Engineer: The target is a carrier domain-containing protein from Pirellulaceae: MGCGVKPASPPPAATSPASDATVAQVCATTAVMFDVKPGQVKPETSLADLEADQLDYVELVMTLEEKFNVMIDDEVIEDVTGTSDWQQGMKNLTMAKLASAIEQQQAQSGENANAEPSKK

The starting binder is a nanobody: QVQLQESGGGLVQAGESLRLSCAASGGTLSNAALGWFRQAPGKEREFVASIRVSKDRTYAMDFVKGRFTISRDNSKNTLYLQMNSLKPEDTAVYYCAAFFPVPRGPFPGVEEYWGQGTQVTVSS

Modelled complex:
Amino acid sequence: MGCGVKPASPPPAATSPASDATVAQVCATTAVMFDVKPGQVKPETSLADLEADQLDYVELVMTLEEKFNVMIDDEVIEDVTGTSDWQQGMKNLTMAKLASAIEQQQAQSGENANAEPSKK
Amino acid sequence: QVQLQESGGGLVQAGESLRLSCAASGGTLSNAALGWFRQAPGKEREFVASIRVSKDRTYAMDFVKGRFTISRDNSKNTLYLQMNSLKPEDTAVYYCAAFFPVPRGPFPGVEEYWGQGTQVTVSS
């Protein structure tokens, strides 16, 4: 076992923890969007904890994309949640993991700038 | 299949107001999220404001908060964007969009429908 294929990029493992600043901004944005007290949204809070549906998810992601000036790829969300199923993903997608996805996209934008214009 | 058509764009002077409309046909919006987006020349399309049809909840980005109000008229199946205190930087093509949940599948778990856009030009 053990193919000799060397990845040029880091594996998508559950990745470096996001900075405290990014996590705090994600929590604050989420609290405003869900009209809850700032202390109720913590790094470990998942979208399922907020009773978010997929429409809430889309709204939040679009808001964060604008605030951080990034595109958040669905594949990166699948990586940080460990699933391609959106329902299970909502249980796994904490504010900390969402911040990690943002920082991963920020690093990719600064490095390759292969942000092919996607229709959004 | 939902179809969206924007109207109400035009040329106005800074400080004036416009109301954009988005008429939906070919389906119900009862469990959709609706949004307004805009795209200025040479820039990426940006999210402006959204409303959840089944909830009494709206959201607007900070750069328009207090100036723009999103709303809907259930009886006319129509989405509105009231734009007050317009600035030259609000000049853009404005699009409405509808997002519908899908029961299973990959992220984001929605289908998207977009209008054709309406031009808003704000002169100084």

What does the site look like?

Analyst: It is largely helical. The target's acidic Asp53, Asp56 and Glu59 face the binder's CDR2, its Leu55, Val58 and Met62 offer a hydrophobic surface, and its Tyr57, Ile77 and Trp86 surround the binder's Phe107 in CDR3. Numbering is sequential along each chain. Structures and binding outcomes alike are computer predictions, not measurements.

Engineer: The first round mutates the binder with A32Y+R57K+R104I+V110S. What happens?

Analyst: It scores far below the parent sequence, here the starting design. Arg57 in CDR2 had salt bridges to target Asp56 and Glu59, and Val110 in CDR3 lay against target Gln54 and Val58. The variant has no reliable pose, so the cause is unclear.

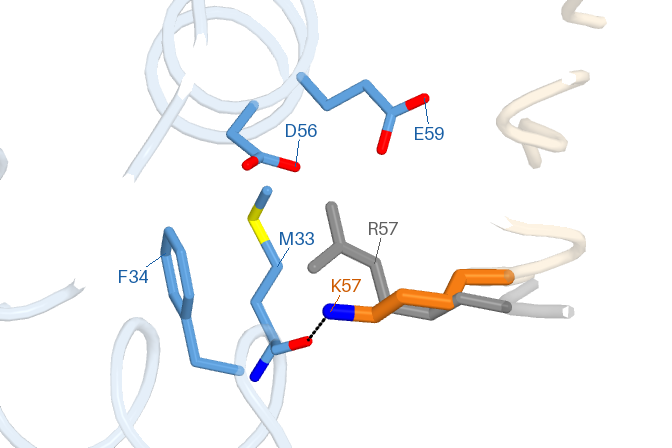
R57K near target Asp56 and Glu59, with the old side chain gray, the new one orange and target residues blue. In every panel, a dashed line is a polar contact in that particular model; a bond that most other predictions lack is treated as absent in the text.

Engineer: What about N31I+R52V+R57T+F107W?

Analyst: This is predicted to bind worse. Trp107 adds a hydrogen bond to target Glu78, but the pose shifts and the salt bridges from both CDR2 arginines disappear. Losing positive charge opposite an acidic patch may outweigh any gain.

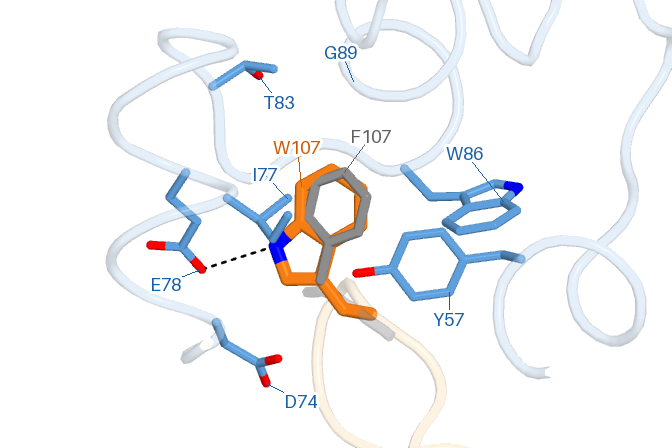
F107W among target Tyr57, Ile77, Glu78 and Trp86.

Engineer: And A32L+F107R?

Analyst: The modelled interaction gets much weaker, with no dependable placement of the binder. Arginine plausibly suits Phe107's largely hydrophobic pocket poorly, though the larger residue at CDR1 position 32 could also contribute.

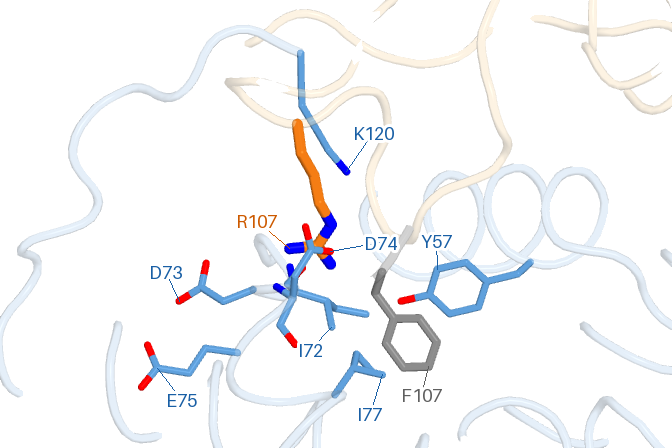
F107R laid onto the earlier design's pose, near target Tyr57, Asp74 and Ile77.

Engineer: How does N31P+R57K fare?

Analyst: It scores below the parent sequence. Lys57 keeps the charge but only grazes target Met33 and Asp35, abandoning the salt bridges. Arginine's broad, forked tip may span the acids better. Pro31 also gives up CDR1's faint contact with target Leu55.

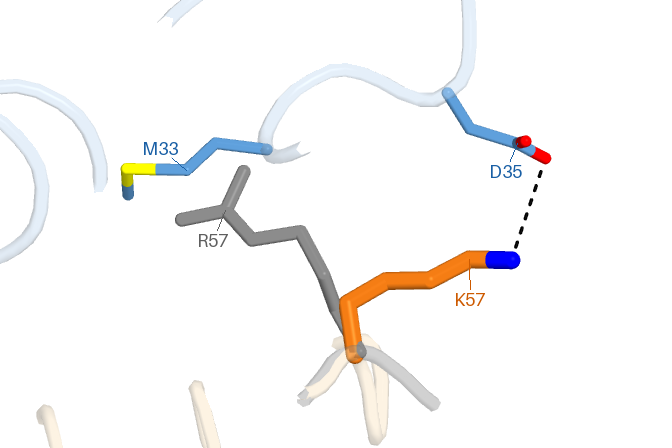
R57K near target Met33 and Asp35, with the old binder laid onto the new pose.

Engineer: Next is N31F+R57P+P106A+G109A.

Analyst: That is predicted to be severely damaging, and the pose is uncertain. Proline cannot form Arg57's salt bridges, while the CDR3 mutations replace residues that lightly touched the target and may have shaped the loop.

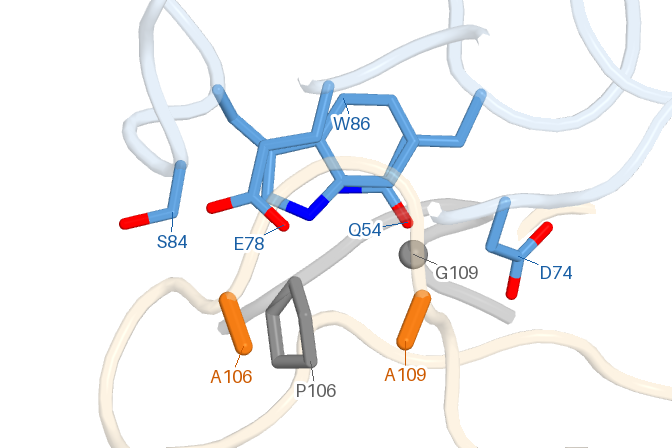
P106A and G109A near target Gln54, Ser84 and Trp86.

Engineer: What does R104S+F107W do?

Analyst: The modelled interaction gets stronger, and this becomes the parent sequence. Trp107 keeps phenylalanine's contacts, extends to target Asp74, Ser84, Met90 and Leu93, and hydrogen-bonds to the backbones of Thr83 and Ser84. Ser104, like the arginine before it, merely brushes target Trp86. The larger ring, with its hydrogen-bond donor, is the likelier explanation, though the mutations come together.

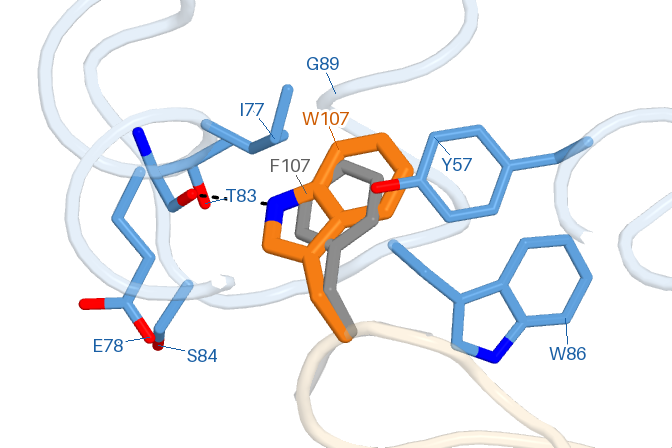
F107W among target Tyr57, Ile77, Thr83, Ser84 and Trp86.

Engineer: Then P101A+W107V+P108N+V110Y, all in CDR3?

Analyst: The variant is predicted to bind worse. Val107 reaches only target Tyr57, probably leaving much of the pocket empty. Asn108 loses proline's contact with that tyrosine, and Tyr110 keeps target Val58 but not Gln54.

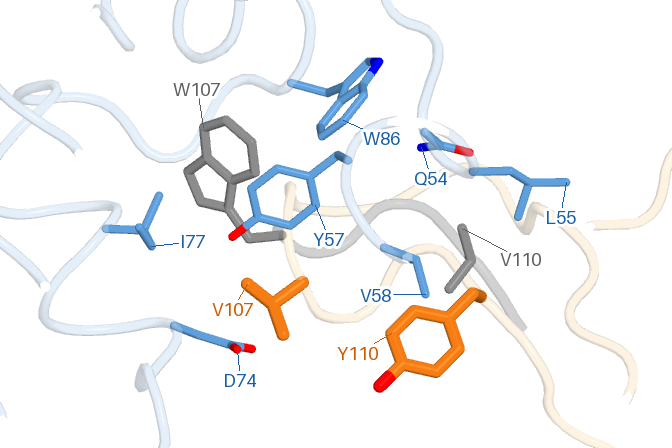
W107V and V110Y near target Tyr57, Val58, Ile77 and Trp86.

Engineer: What comes of R52Y+D56G in CDR2?

Analyst: The pair is predicted to be advantageous and is carried forward. Tyr52 trades salt bridges for a hydrogen bond to target Asp53 and rests against Asp53, Leu55 and Asp56. The binder's own position 56 has no lasting contact before or after. Glycine there might ease the turn or remove charge repulsion, but the contacts don't settle which mutation helps.

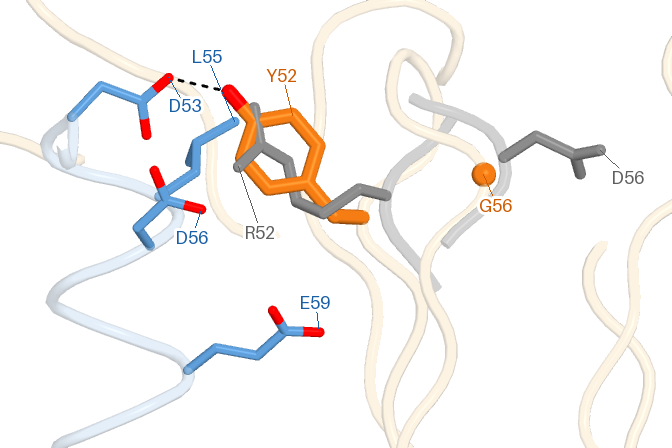
R52Y and D56G near target Asp53, Leu55, Asp56 and Glu59.

Engineer: How about G105N+P106G?

Analyst: It scores below the parent sequence. Asn105 retains the backbone hydrogen bond to target Trp86, and Gly106 touches the target only lightly, as proline did. Farther away, framework Phe37 and Phe47 lose target Met62, hinting that the altered loop changes how the binder sits.

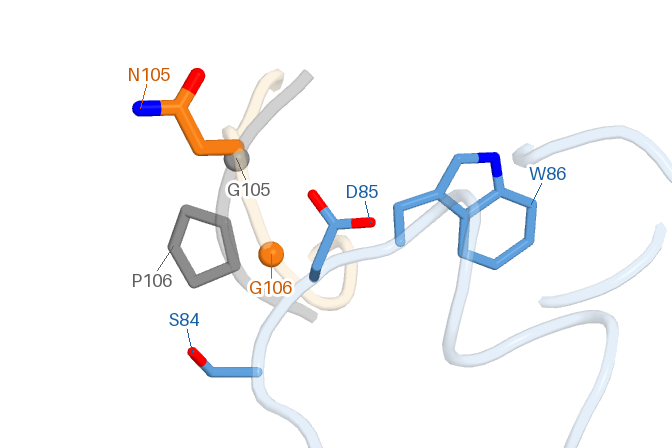
G105N and P106G beside target Ser84, Asp85 and Trp86.

Engineer: And F99M+W107F?

Analyst: Predicted binding is far worse. Met99 in CDR3 still meets target Val58 and Met62, but Phe107 loses target Glu78, Met90 and Leu93 and the hydrogen bond to Thr83. That suggests a less well filled pocket, although methionine may share the blame.

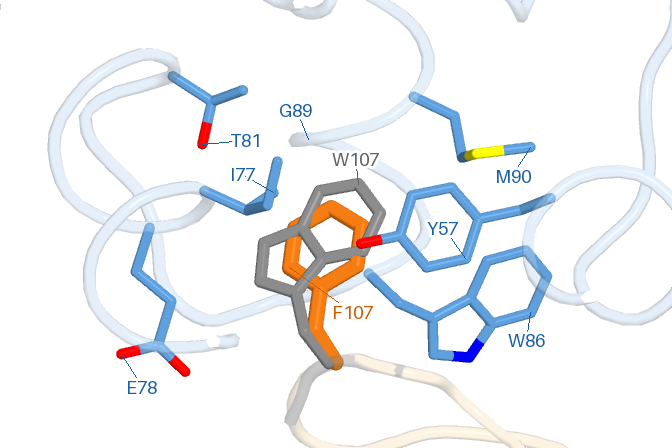
W107F among target Tyr57, Ile77, Trp86 and Met90.

Engineer: What happens with A33L+Y52R+P106G+P108G?

Analyst: This scores above the parent sequence and replaces it. In CDR1, Leu33 extends beyond alanine's contact with target Leu55 to Val58 and Glu59, plausibly covering more of the helix. Arg52 restores the salt bridges to target Asp53 and Asp56. Gly106 gains a backbone hydrogen bond to target Gln54, while Gly108 loosens its contact with Tyr57. No single mutation can take the credit.

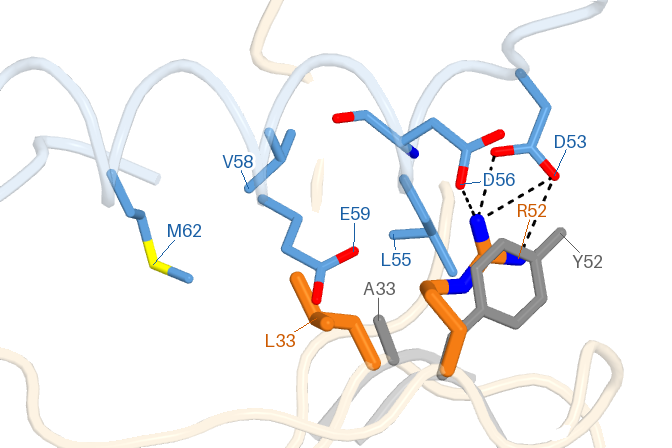
Y52R and A33L near target Asp53, Leu55, Asp56, Val58 and Glu59.

Engineer: Now L33N+K55R+V102E+G108A?

Analyst: The modelled interaction weakens sharply. Asn33 hydrogen-bonds to target Glu59 but loses Val58, so polarity may be a poor trade there. Arg55 in CDR2 keeps lysine's salt bridge to target Asp56 but drops Asp53. The CDR3 replacements keep their contacts, while framework Phe47 leaves target Met62 and Glu66.

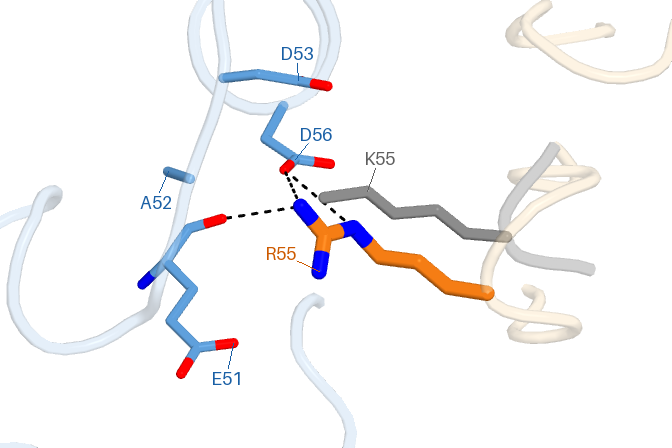
K55R near target Glu51, Asp53 and Asp56.

Engineer: What about R52Y+Y59A?

Analyst: It is predicted to be tolerated, with no real gain, so the parent sequence stays. Tyr52 again substitutes a hydrogen bond and ring contacts for salt bridges. Ala59 gives up tyrosine's contacts with target Val32, Met33 and Thr63. Either those matter little or the mutations offset each other.

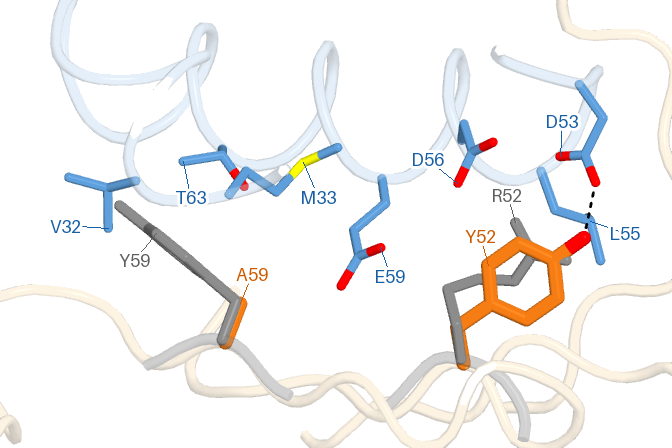
R52Y and Y59A near target Val32, Met33, Asp53, Asp56 and Thr63.

Engineer: And L33S+F99Y+P101A+G108L?

Analyst: The variant scores far below the parent sequence. Ser33, like asparagine, hydrogen-bonds to target Glu59 and loses Val58, and Phe47 again comes away from the target. Tyr99 still touches target Met62, and Leu108 meets Tyr57 and Asp74. The recurrence suggests position 33 prefers a hydrophobic side chain, though both rounds also enlarge Gly108.

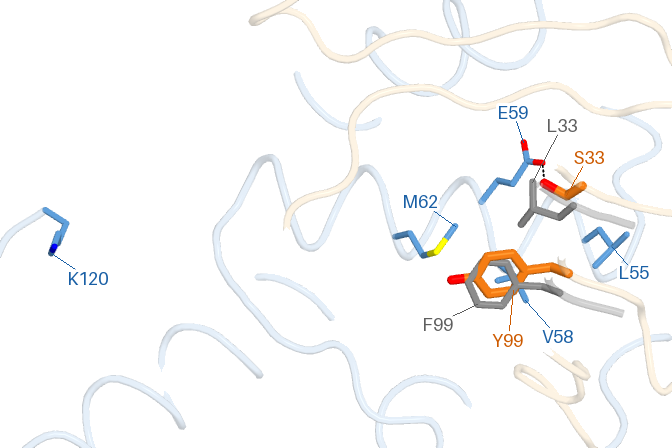
L33S and F99Y near target Leu55, Val58, Glu59 and Met62.

Engineer: How does F99P+F100L turn out?

Analyst: It is predicted to be damaging. Pro99 touches target Val58 instead of Met62, and Leu100 loses a slight contact with Leu55. Further along CDR3, several backbone hydrogen bonds to target Gln54 and Trp86 vanish, so the phenylalanines may help position the loop.

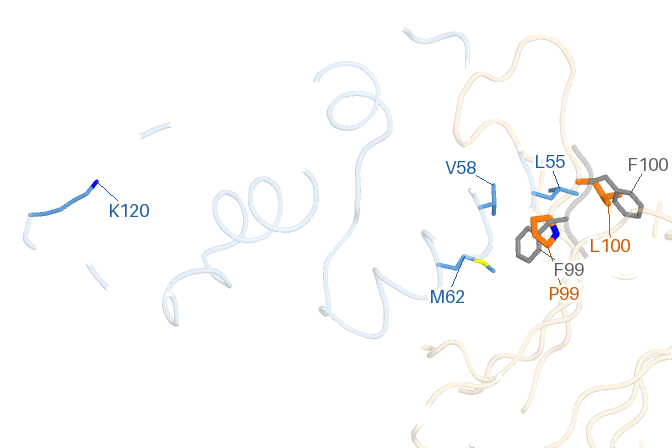
F99P and F100L near target Leu55, Val58 and Met62.

Engineer: What of K55N+G109V?

Analyst: It scores level with the parent sequence, which stays. Asn55 forfeits the salt bridges to target Asp53 and Asp56, perhaps cheaply because Arg52 pairs with the same acids. Val109 preserves the hydrogen bond to target Gln54, which uses its backbone.

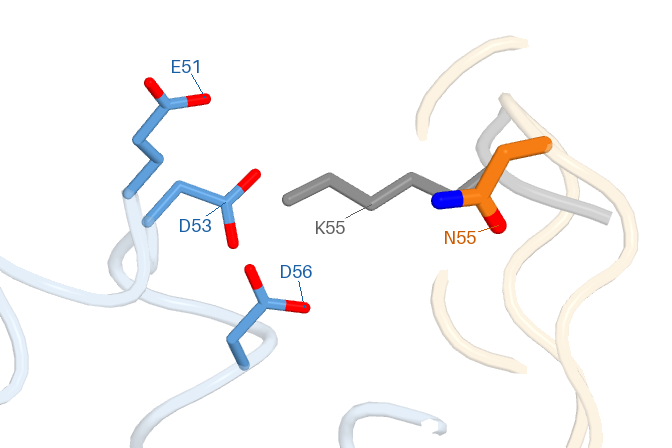
K55N near target Glu51, Asp53 and Asp56.

Engineer: Then Y59F+V102Y+P103I+G109K?

Analyst: Predicted binding hardly changes, and the mutations are not kept. Phe59 holds target Val32, Met33 and Thr63 without the hydroxyl. Positions 102 and 103 lose backbone hydrogen bonds to target Gln54 and Trp86, but Lys109 keeps its own, and new ones from Trp107 and Gly108 may compensate.

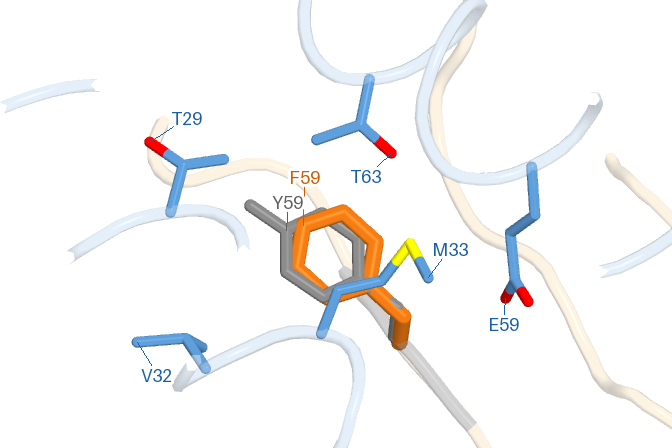
Y59F near target Val32, Met33 and Thr63.

Engineer: And R57T+W107F+G108V+E112D?

Analyst: The modelled interaction gets far weaker. Thr57 loses arginine's salt bridges and its contacts with target Met33 and Phe34. Phe107 loses target Thr81, Thr83, Ser84 and Leu93. Val108 meets target Asp74, while the shorter Asp112 no longer reaches Lys120. Weakening both the acidic patch and the pocket contacts probably explains much of this.

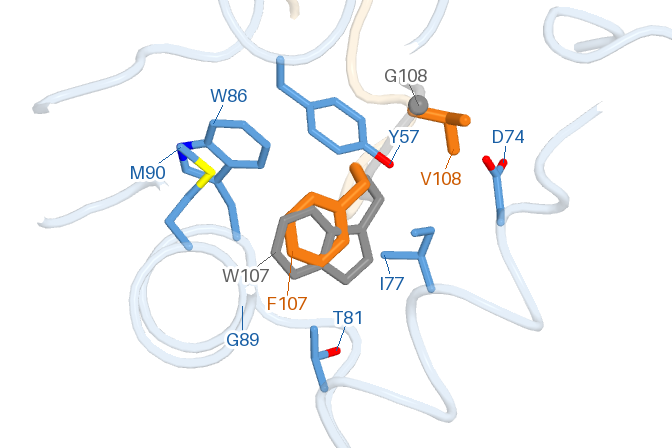
W107F and G108V near target Tyr57, Asp74, Ile77 and Trp86.

Engineer: Which design comes out best?

Analyst: The one from round eleven, carrying A33L+D56G+R104S+P106G+F107W+P108G relative to the start. It is predicted to bind far better than the starting design, with a confidently modelled interface: QVQLQESGGGLVQAGESLRLSCAASGGTLSNALLGWFRQAPGKEREFVASIRVSKGRTYAMDFVKGRFTISRDNSKNTLYLQMNSLKPEDTAVYYCAAFFPVPSGGWGGVEEYWGQGTQVTVSS

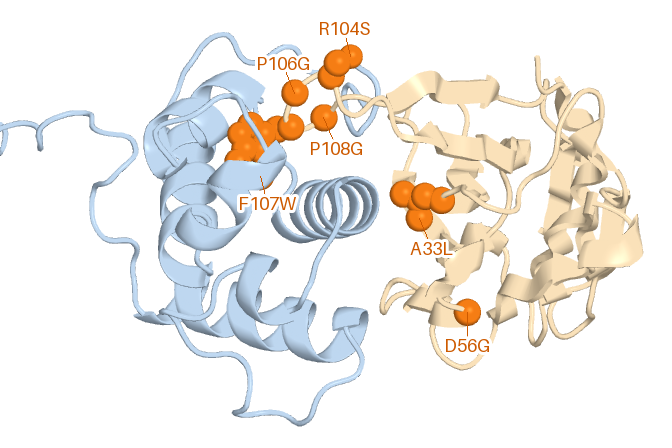
The final complex, with the target pale blue, the binder pale orange and side chains that differ from the start as orange spheres.

Engineer: So what does this target want from a binder?

Analyst: The predictions favor a large aromatic at binder position 107, preferably tryptophan, in the pocket lined by target Tyr57, Ile77, Trp86 and Met90. They favor arginine at binder position 57, facing target Asp56 and Glu59; every variant replacing it scores lower, though always alongside other mutations. Along the helix, they favor hydrophobic side chains: binder Leu33 against target Leu55 and Val58, and binder Phe47 and Phe99 against Met62. CDR3 should keep a shape that offers its backbone to target Gln54 and Trp86.

Binder position 52 accepts arginine or tyrosine, and positions 55, 59 and 109 appear forgiving. The predictions argue against smaller or charged residues at 107, polar ones at 33, and stripping both arginines from CDR2.